Biochemist: A lone tryptophan sits in this site, among helices and loops rich in acidic residues. The target is the E9imm peptide from Alphaproteobacteria: MAVEKNKELAISLINELRSGCCPDERQEEIASILDKLLPDSNYWDYLIDHVPELSAEEVVERAFDSKPIIL

The starting antibody Fv is: VH: EVQLVESGGGVVQPGGSLRLSCVASGFTFSSYSFNWVRQAPGKGLEWVAFVNYDGSRQYYAESVRGRFTISRDDSKNTVFLQMDSLRPEDTAIYYCAKDAPGEYGGSGRSRFDHWGQGTLVTVSS VL: QSALTQPASVSGSPGQSITISCTGTSSKIVRLDYVSWYRQHPGEAPKAIIFDVSKRPSGISNRFSGSKFGNTASLTISGLQAEDEADYYCAAPGLLYTALFGGGTKVTVL

Predicted starting complex, target first:
Amino acid sequence: MAVEKNKELAISLINELRSGCCPDERQEEIASILDKLLPDSNYWDYLIDHVPELSAEEVVERAFDSKPIIL
Amino acid sequence: EVQLVESGGGVVQPGGSLRLSCVASGFTFSSYSFNWVRQAPGKGLEWVAFVNYDGSRQYYAESVRGRFTISRDDSKNTVFLQMDSLRPEDTAIYYCAKDAPGEYGGSGRSRFDHWGQGTLVTVSS
Amino acid sequence: QSALTQPASVSGSPGQSITISCTGTSSKIVRLDYVSWYRQHPGEAPKAIIFDVSKRPSGISNRFSGSKFGNTASLTISGLQAEDEADYYCAAPGLLYTALFGGGTKVTVL
Repeated sequence: MAVEKNKELAISLINELRSGCCPDERQEEIASILDKLLPDSNYWDYLIDHVPELSAEEVVERAFDSKPIIL
Repeated sequence: EVQLVESGGGVVQPGGSLRLSCVASGFTFSSYSFNWVRQAPGKGLEWVAFVNYDGSRQYYAESVRGRFTISRDDSKNTVFLQMDSLRPEDTAIYYCAKDAPGEYGGSGRSRFDHWGQGTLVTVSS
Repeated sequence: QSALTQPASVSGSPGQSITISCTGTSSKIVRLDYVSWYRQHPGEAPKAIIFDVSKRPSGISNRFSGSKFGNTASLTISGLQAEDEADYYCAAPGLLYTALFGGGTKVTVL
């Protein structure tokens, strides 16, 4: 329940961020919220480092399914 | 050889417009994203705008958002910067920079592996 | 307010090593794991010398090295030479597809 609500919120925030229309202060606010919602600290790489671009849903699913690299 | 050649700079009055071009050669243009980076006289580098490889995303520094438009024409291997409502603080050398791809082919790491020589924009009465 | 802080200047004698710092602020999102370094000689375009903290592009001397500890990236120039006299900028990704530059460091060879 809480995890699914967090995923839905994260998807919405990623779509807002990707609009390109957010003022810088709103972008920083969204990033702060995403850092708290998403367990994978590398979620920014999923957002921007793929061709074709991952959907917001795919980014969020990866951020919840990924595990820390165990060295 | 990778080359980026900027053009379209000049002198314009405040409130005027200019369109910069960056013609690229020596690589598959459609595989890469591009940035504009500017440098005011005697100052440091400032990122201005980004366009991704397929043209679907554009991002701007807050100082130019709503006034500048980045675009690309893959048939001409050219990146453009349309600059409207120009202000004296927009006076700078404008560089076109190629964004090196990340691990999965995207451009999210802002690695400017090749730069043009720049074009000078002067906004003055 | 720059999101990346560099010293305004650094100097050294020929043959010495110097280090330029690039520190992120707590008030801006800056991805220093992807920091890059650019050298700019007077009247020239910037040139990439380090990507991804420590990786040298082809053609860059191994006298240039990079590292990161915590919220600070460092560029080290060993065996300092006259041609190393230039301005040096760090840059890193900020927000989505954005880039943030440091204010630049003037390197002087004494």

Numbering is sequential along each chain; binder residues carry VH or VL, and the rest are the target's. What kind of evidence do we have?

Structural biologist: All the structures and outcomes are computed predictions, with no experiment behind them.

Biochemist: What does VH R57P+Y104R do?

Structural biologist: It is predicted to destabilize the starting complex. VH R57 hydrogen-bonds to the R18 backbone and forms a salt bridge with E53; proline does neither. VH R104 rests against D49 and H50 but loses the tyrosine's backbone bond to V51. Either substitution could be responsible.

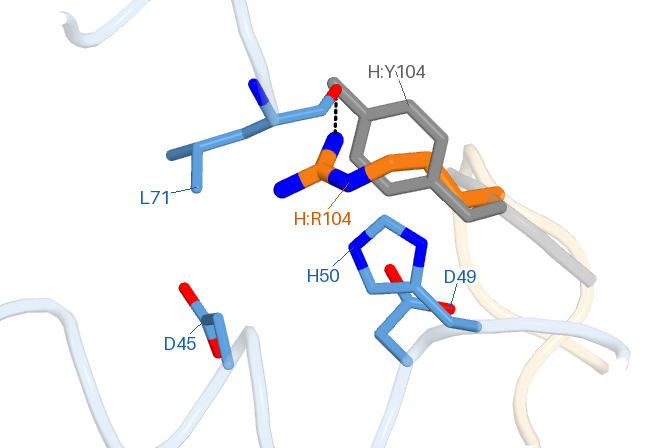
VH Y104R near D49 and H50, with the old side chain gray, the new one orange and target residues blue. Dashes in these pictures mark polar contacts in a single prediction; the text goes by what most predictions agree on, which may be fewer bonds.

Biochemist: And VL R31N?

Structural biologist: The prediction is neutral. Asparagine gives up the arginine's packing on W44, while VH R109 gains contact with D45 and I48, perhaps compensating.

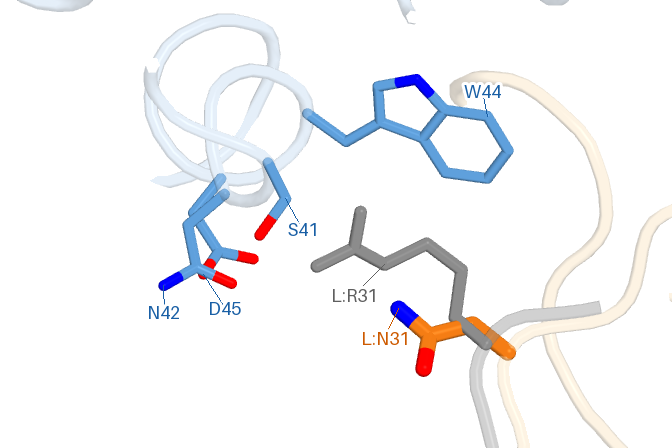
VL R31N beside W44 and D45.

Biochemist: What about VH Y104F?

Structural biologist: It is also predicted to be neutral. Phenylalanine keeps the H50 packing and V51 backbone bond and adds contact with D49, so the hydroxyl appears dispensable.

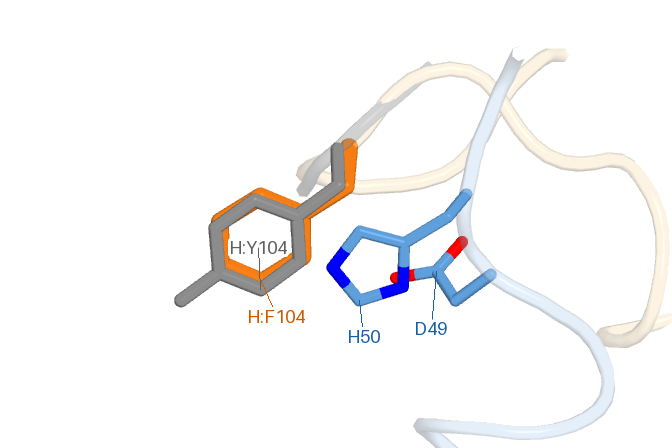
VH Y104F with D49 and H50.

Biochemist: And VH Y104F + VL I29L?

Structural biologist: Predicted stability is about unchanged. The phenylalanine behaves as before, and VL L29 loses the isoleucine's contact with A31, which apparently matters little.

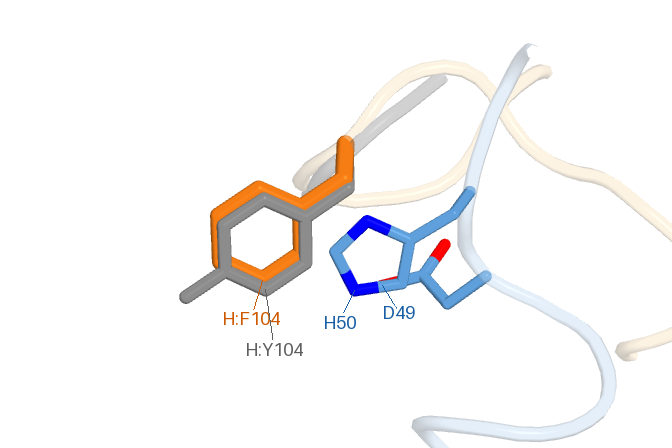
VH Y104F in the double mutant, beside D49 and H50.

Biochemist: How does VH R57I+G105H fare?

Structural biologist: It is predicted to be strongly deleterious. Isoleucine touches E53 but cannot replace the arginine's salt bridge or its bond to R18. Histidine packs against V51, which glycine only grazes, while VH E103 and VH Y104 lose their backbone bonds to D49 and V51. Added bulk may displace CDR-H3.

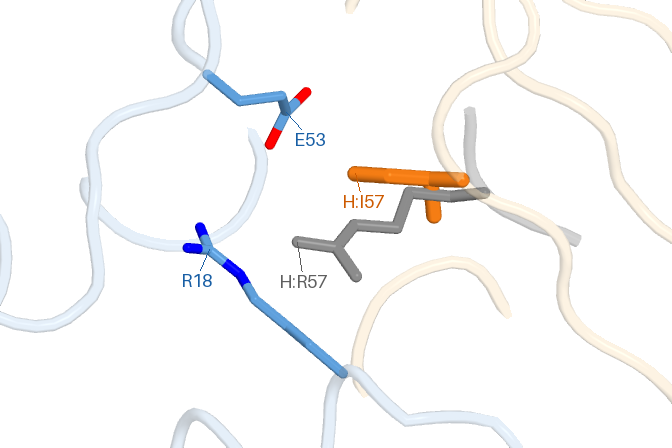
VH R57I with R18 and E53.

Biochemist: What happens with VH Y104G + VL I29V?

Structural biologist: This mutant is predicted to stabilize the complex and replaces the start as the best design so far. The tyrosine's contacts with H50 and V51 go, but the backbones of VH G104 and VH G105 now hydrogen-bond to D49. Glycine's flexibility may let the loop wrap around that aspartate. VL V29 trades A31 for packing and a backbone bond with E28, so the credit cannot be assigned to one substitution.

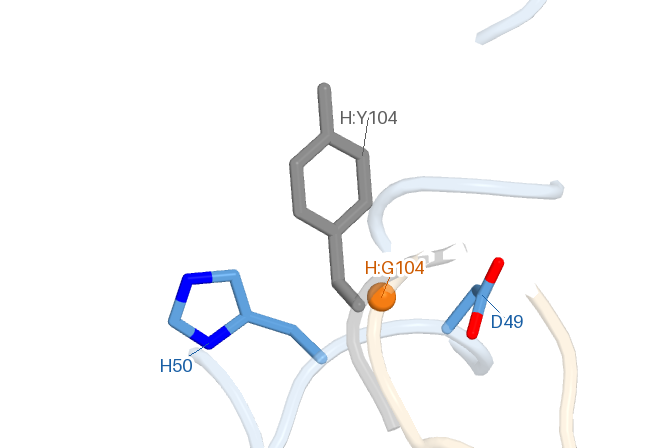
VH Y104G near D49 and H50.

Biochemist: From there, VH Y59D + VL L95F?

Structural biologist: Strong destabilization is predicted. VH Y59 bonds to the L17 and R18 backbones and lies against G20; aspartate loses all of that and adds negative charge near an acidic target. VL F95 keeps the leucine's Q27 contact but shifts from D24 and E28 to L17, A31 and W44. Its own effect is unresolved.

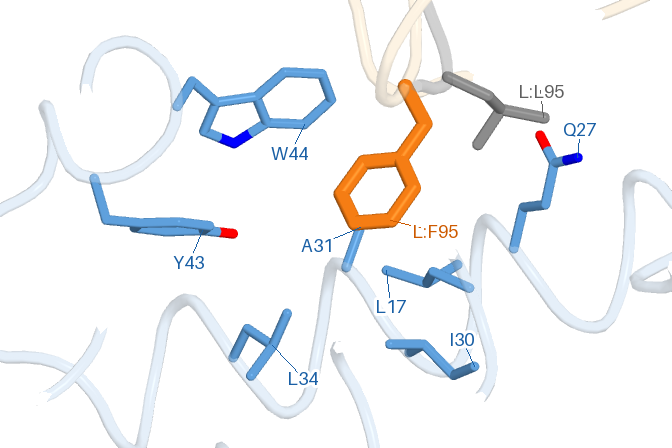
VL L95F among L17, Q27, A31 and W44.

Biochemist: And VH G106A+G108D?

Structural biologist: The pair is predicted to be deleterious. VH A106 touches V51 instead of bonding to D49, and VH residues 103 to 105 lose their D49 bonds too. VH D108, like the glycine, only brushes I48. Either side chain might disturb the loop's shape.

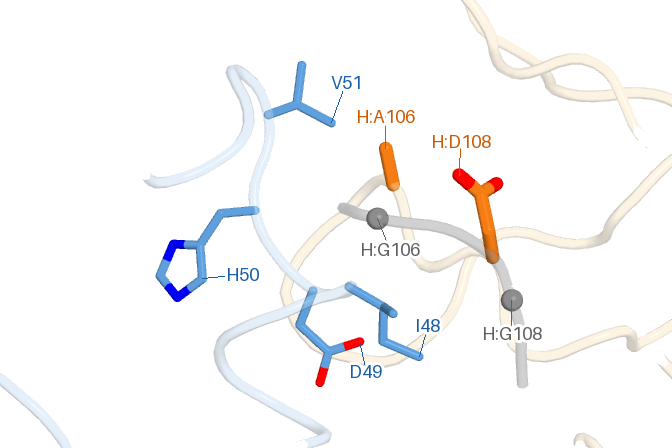
VH G106A+G108D with I48, D49 and V51.

Biochemist: What does VL L95V do alone?

Structural biologist: It is predicted to be beneficial and is carried forward. Leucine contacts D24, Q27 and E28, whereas valine contacts L17, Q27 and A31, plausibly better company for a nonpolar side chain. VL K28 also gains a salt bridge with D24, and VL L96 reaches I48.

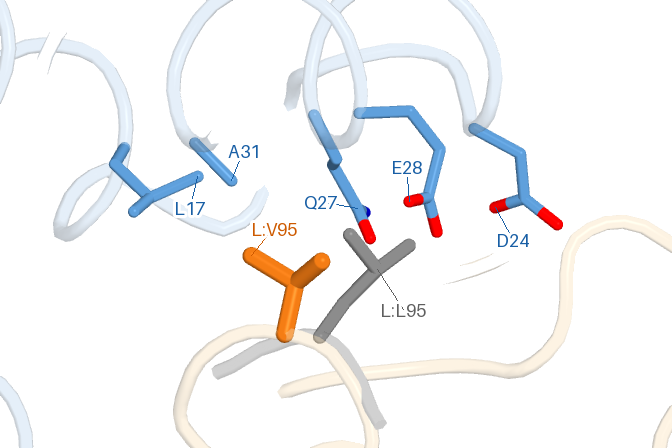
VL L95V with L17, D24, Q27, E28 and A31.

Biochemist: How about VH G106L + VL L96F?

Structural biologist: This is predicted to destabilize the complex greatly. VH L106 presses against D49, and the backbone bonds from VH positions 104 to 106 vanish, again suggesting that this loop needs glycine. VL F96 exchanges L17 for W44, while VH Y59 loses its bond to L17.

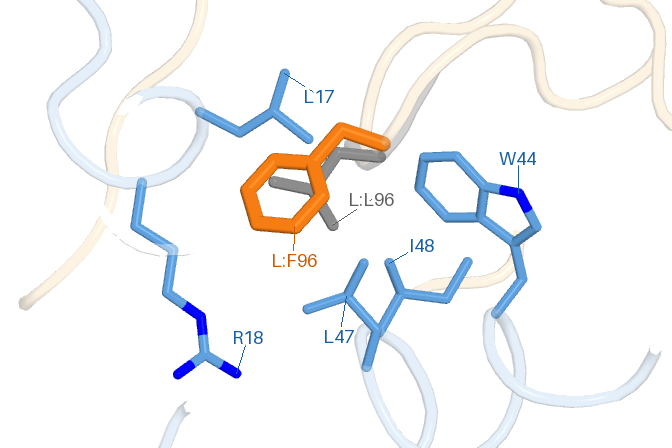
VL L96F among L17, R18, W44, L47 and I48.

Biochemist: And VL P93M+L96F?

Structural biologist: A deleterious effect is predicted. Methionine contacts I48 where proline contacts W44, phenylalanine again leaves L17, and VH G104 loses its D49 bond. The ring may fit this hydrophobic patch poorly, but VL L96F never appears alone.

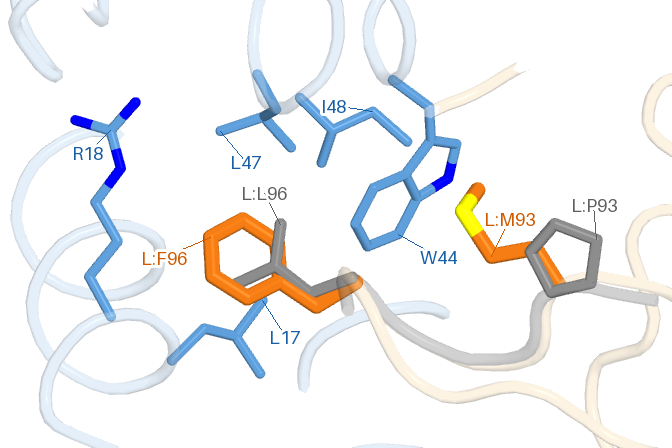
VL P93M+L96F near L17, W44 and I48.

Biochemist: What about VL Y97N?

Structural biologist: It is predicted to be neutral, so tyrosine stays. Asparagine retains the I48 contact and drops a hydrogen bond to E53 that seems expendable.

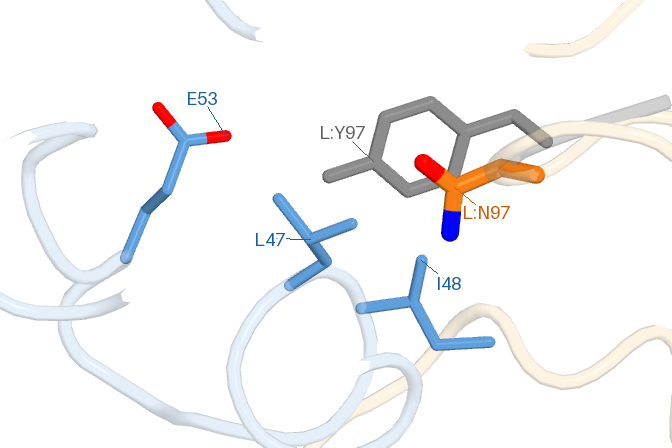
VL Y97N with I48 and E53.

Biochemist: And VH D113E + VL Y97L?

Structural biologist: Predicted stability again hardly changes, and neither is kept. Leucine likewise touches I48 without bonding to E53, and neither acid at VH position 113 makes lasting contact with the target.

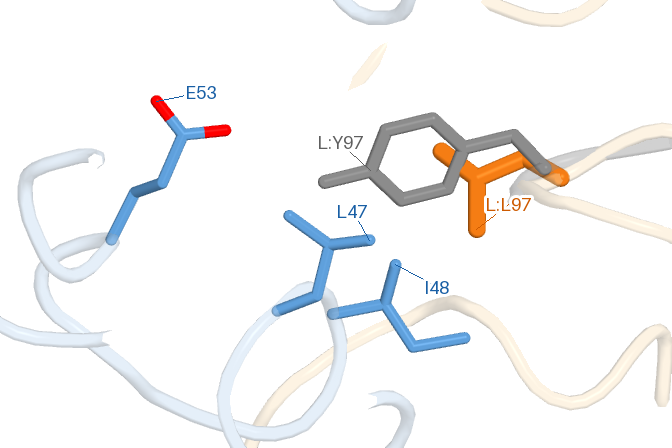
VL Y97L with I48 and E53.

Biochemist: What does VH N52D do?

Structural biologist: It is predicted to destabilize the complex. The asparagine has no consistent target contact, but aspartate places a negative charge near E53, making repulsion a likely cause. The salt bridge from VL K28 to D24 also disappears.

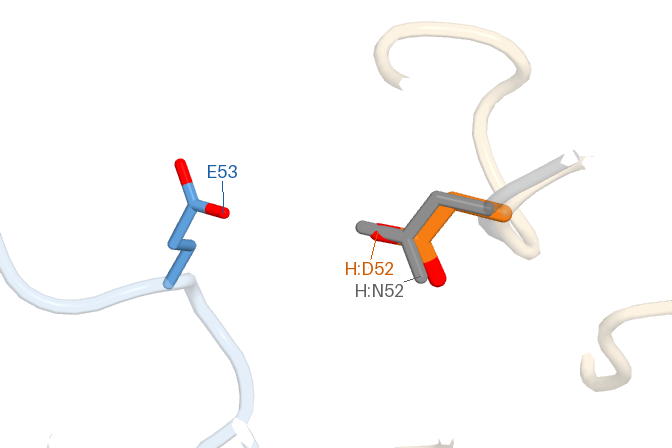
VH N52D near E53.

Biochemist: And VH Y53E+R57Y?

Structural biologist: The prediction is deleterious. Glutamate loses the packing on V51 and the bond to the E53 backbone that VH Y53 provides. VH Y57 touches R18 and hydrogen-bonds to E53, but lacks the arginine's salt bridge and its bond to the R18 backbone.

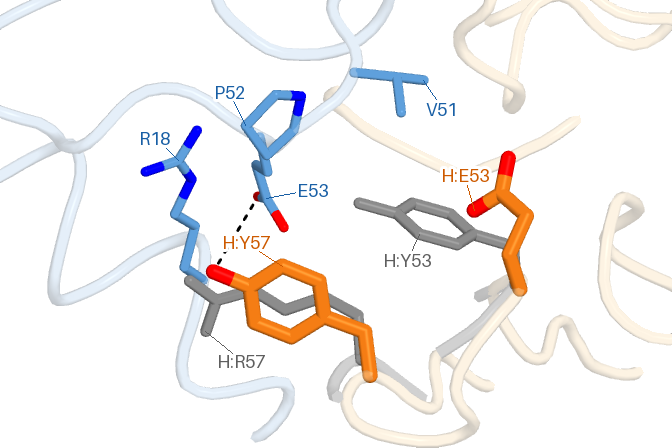
VH Y53E+R57Y with R18, V51 and E53.

Biochemist: How does VL S27H fare?

Structural biologist: It is predicted to be neutral and is left out. Serine and histidine both merely skim E28.

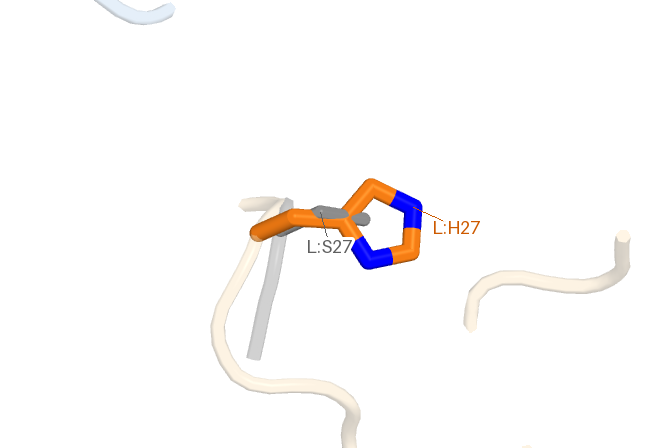
VL S27H, with no target residue close enough to draw.

Biochemist: What about VH G108A + VL V95L?

Structural biologist: Together they are predicted to be destabilizing. Restoring leucine exchanges L17 and A31 for E28, consistent with the earlier preference for valine. Alanine makes fuller contact with I48, but VH G105 loses its D49 bond, which may contribute.

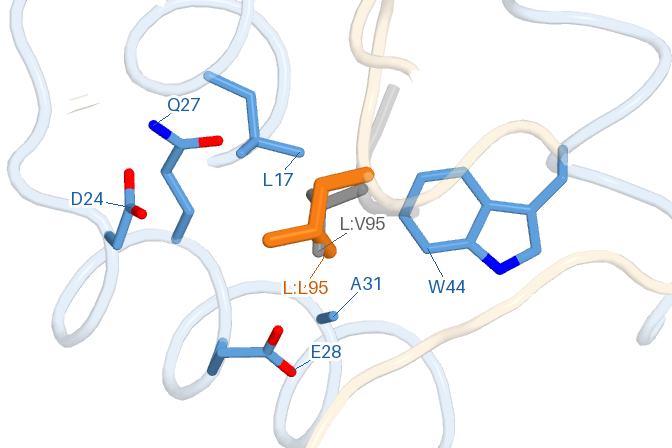
VL V95L with L17, Q27, E28 and A31.

Biochemist: And VH G102S+R109K?

Structural biologist: This mutant is predicted to stabilize the complex, and both substitutions are kept. Serine hydrogen-bonds to D49, which the glycine scarcely reaches. Lysine preserves the salt bridges with D45 and D49 while contacting I48 in place of W44. Either could supply the gain, which comes despite VL K28 losing its bridge to D24 and VL Y97 its bond to E53.

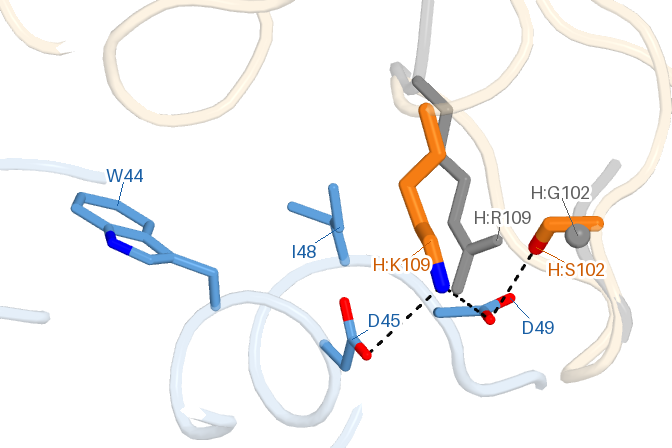
VH G102S+R109K with W44, D45, I48 and D49.

Biochemist: Which design is best overall?

Structural biologist: That one, carrying VH G102S+Y104G+R109K and VL I29V+L95V. Its complex is predicted to be far more stable than the starting one, and the interface is modelled with confidence. Its sequence is: VH: EVQLVESGGGVVQPGGSLRLSCVASGFTFSSYSFNWVRQAPGKGLEWVAFVNYDGSRQYYAESVRGRFTISRDDSKNTVFLQMDSLRPEDTAIYYCAKDAPSEGGGSGKSRFDHWGQGTLVTVSS VL: QSALTQPASVSGSPGQSITISCTGTSSKVVRLDYVSWYRQHPGEAPKAIIFDVSKRPSGISNRFSGSKFGNTASLTISGLQAEDEADYYCAAPGVLYTALFGGGTKVTVL

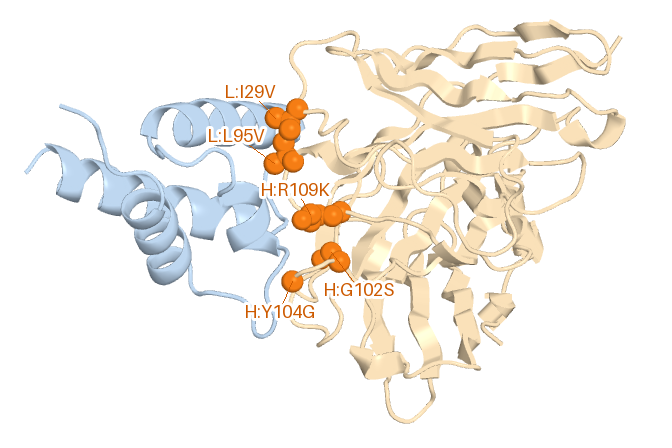
The whole final complex, with the target pale blue, the binder pale orange and side chains that differ from the start as orange spheres.

Biochemist: So what does this target want from a binder?

Structural biologist: The predictions favor surrounding D49 with hydrogen bonds, from glycines at VH 104 to 106 and serine at VH 102, with a positive residue at VH 109 bridging D45 and D49. They favor modest aliphatic side chains, VL V95 and VL L96, on the patch formed by L17, W44, L47 and I48. In CDR-H2, they favor keeping VH Y53 against V51, VH R57 paired with E53 and VH Y59 bonded to the target backbone, though that evidence comes from double mutants.

VL positions 27, 31 and 97 tolerate the substitutions tried. The predictions argue against new acids in CDR-H2, side chains on the CDR-H3 glycines at VH 105, 106 and 108 and, less certainly, phenylalanine at VL 95 or 96.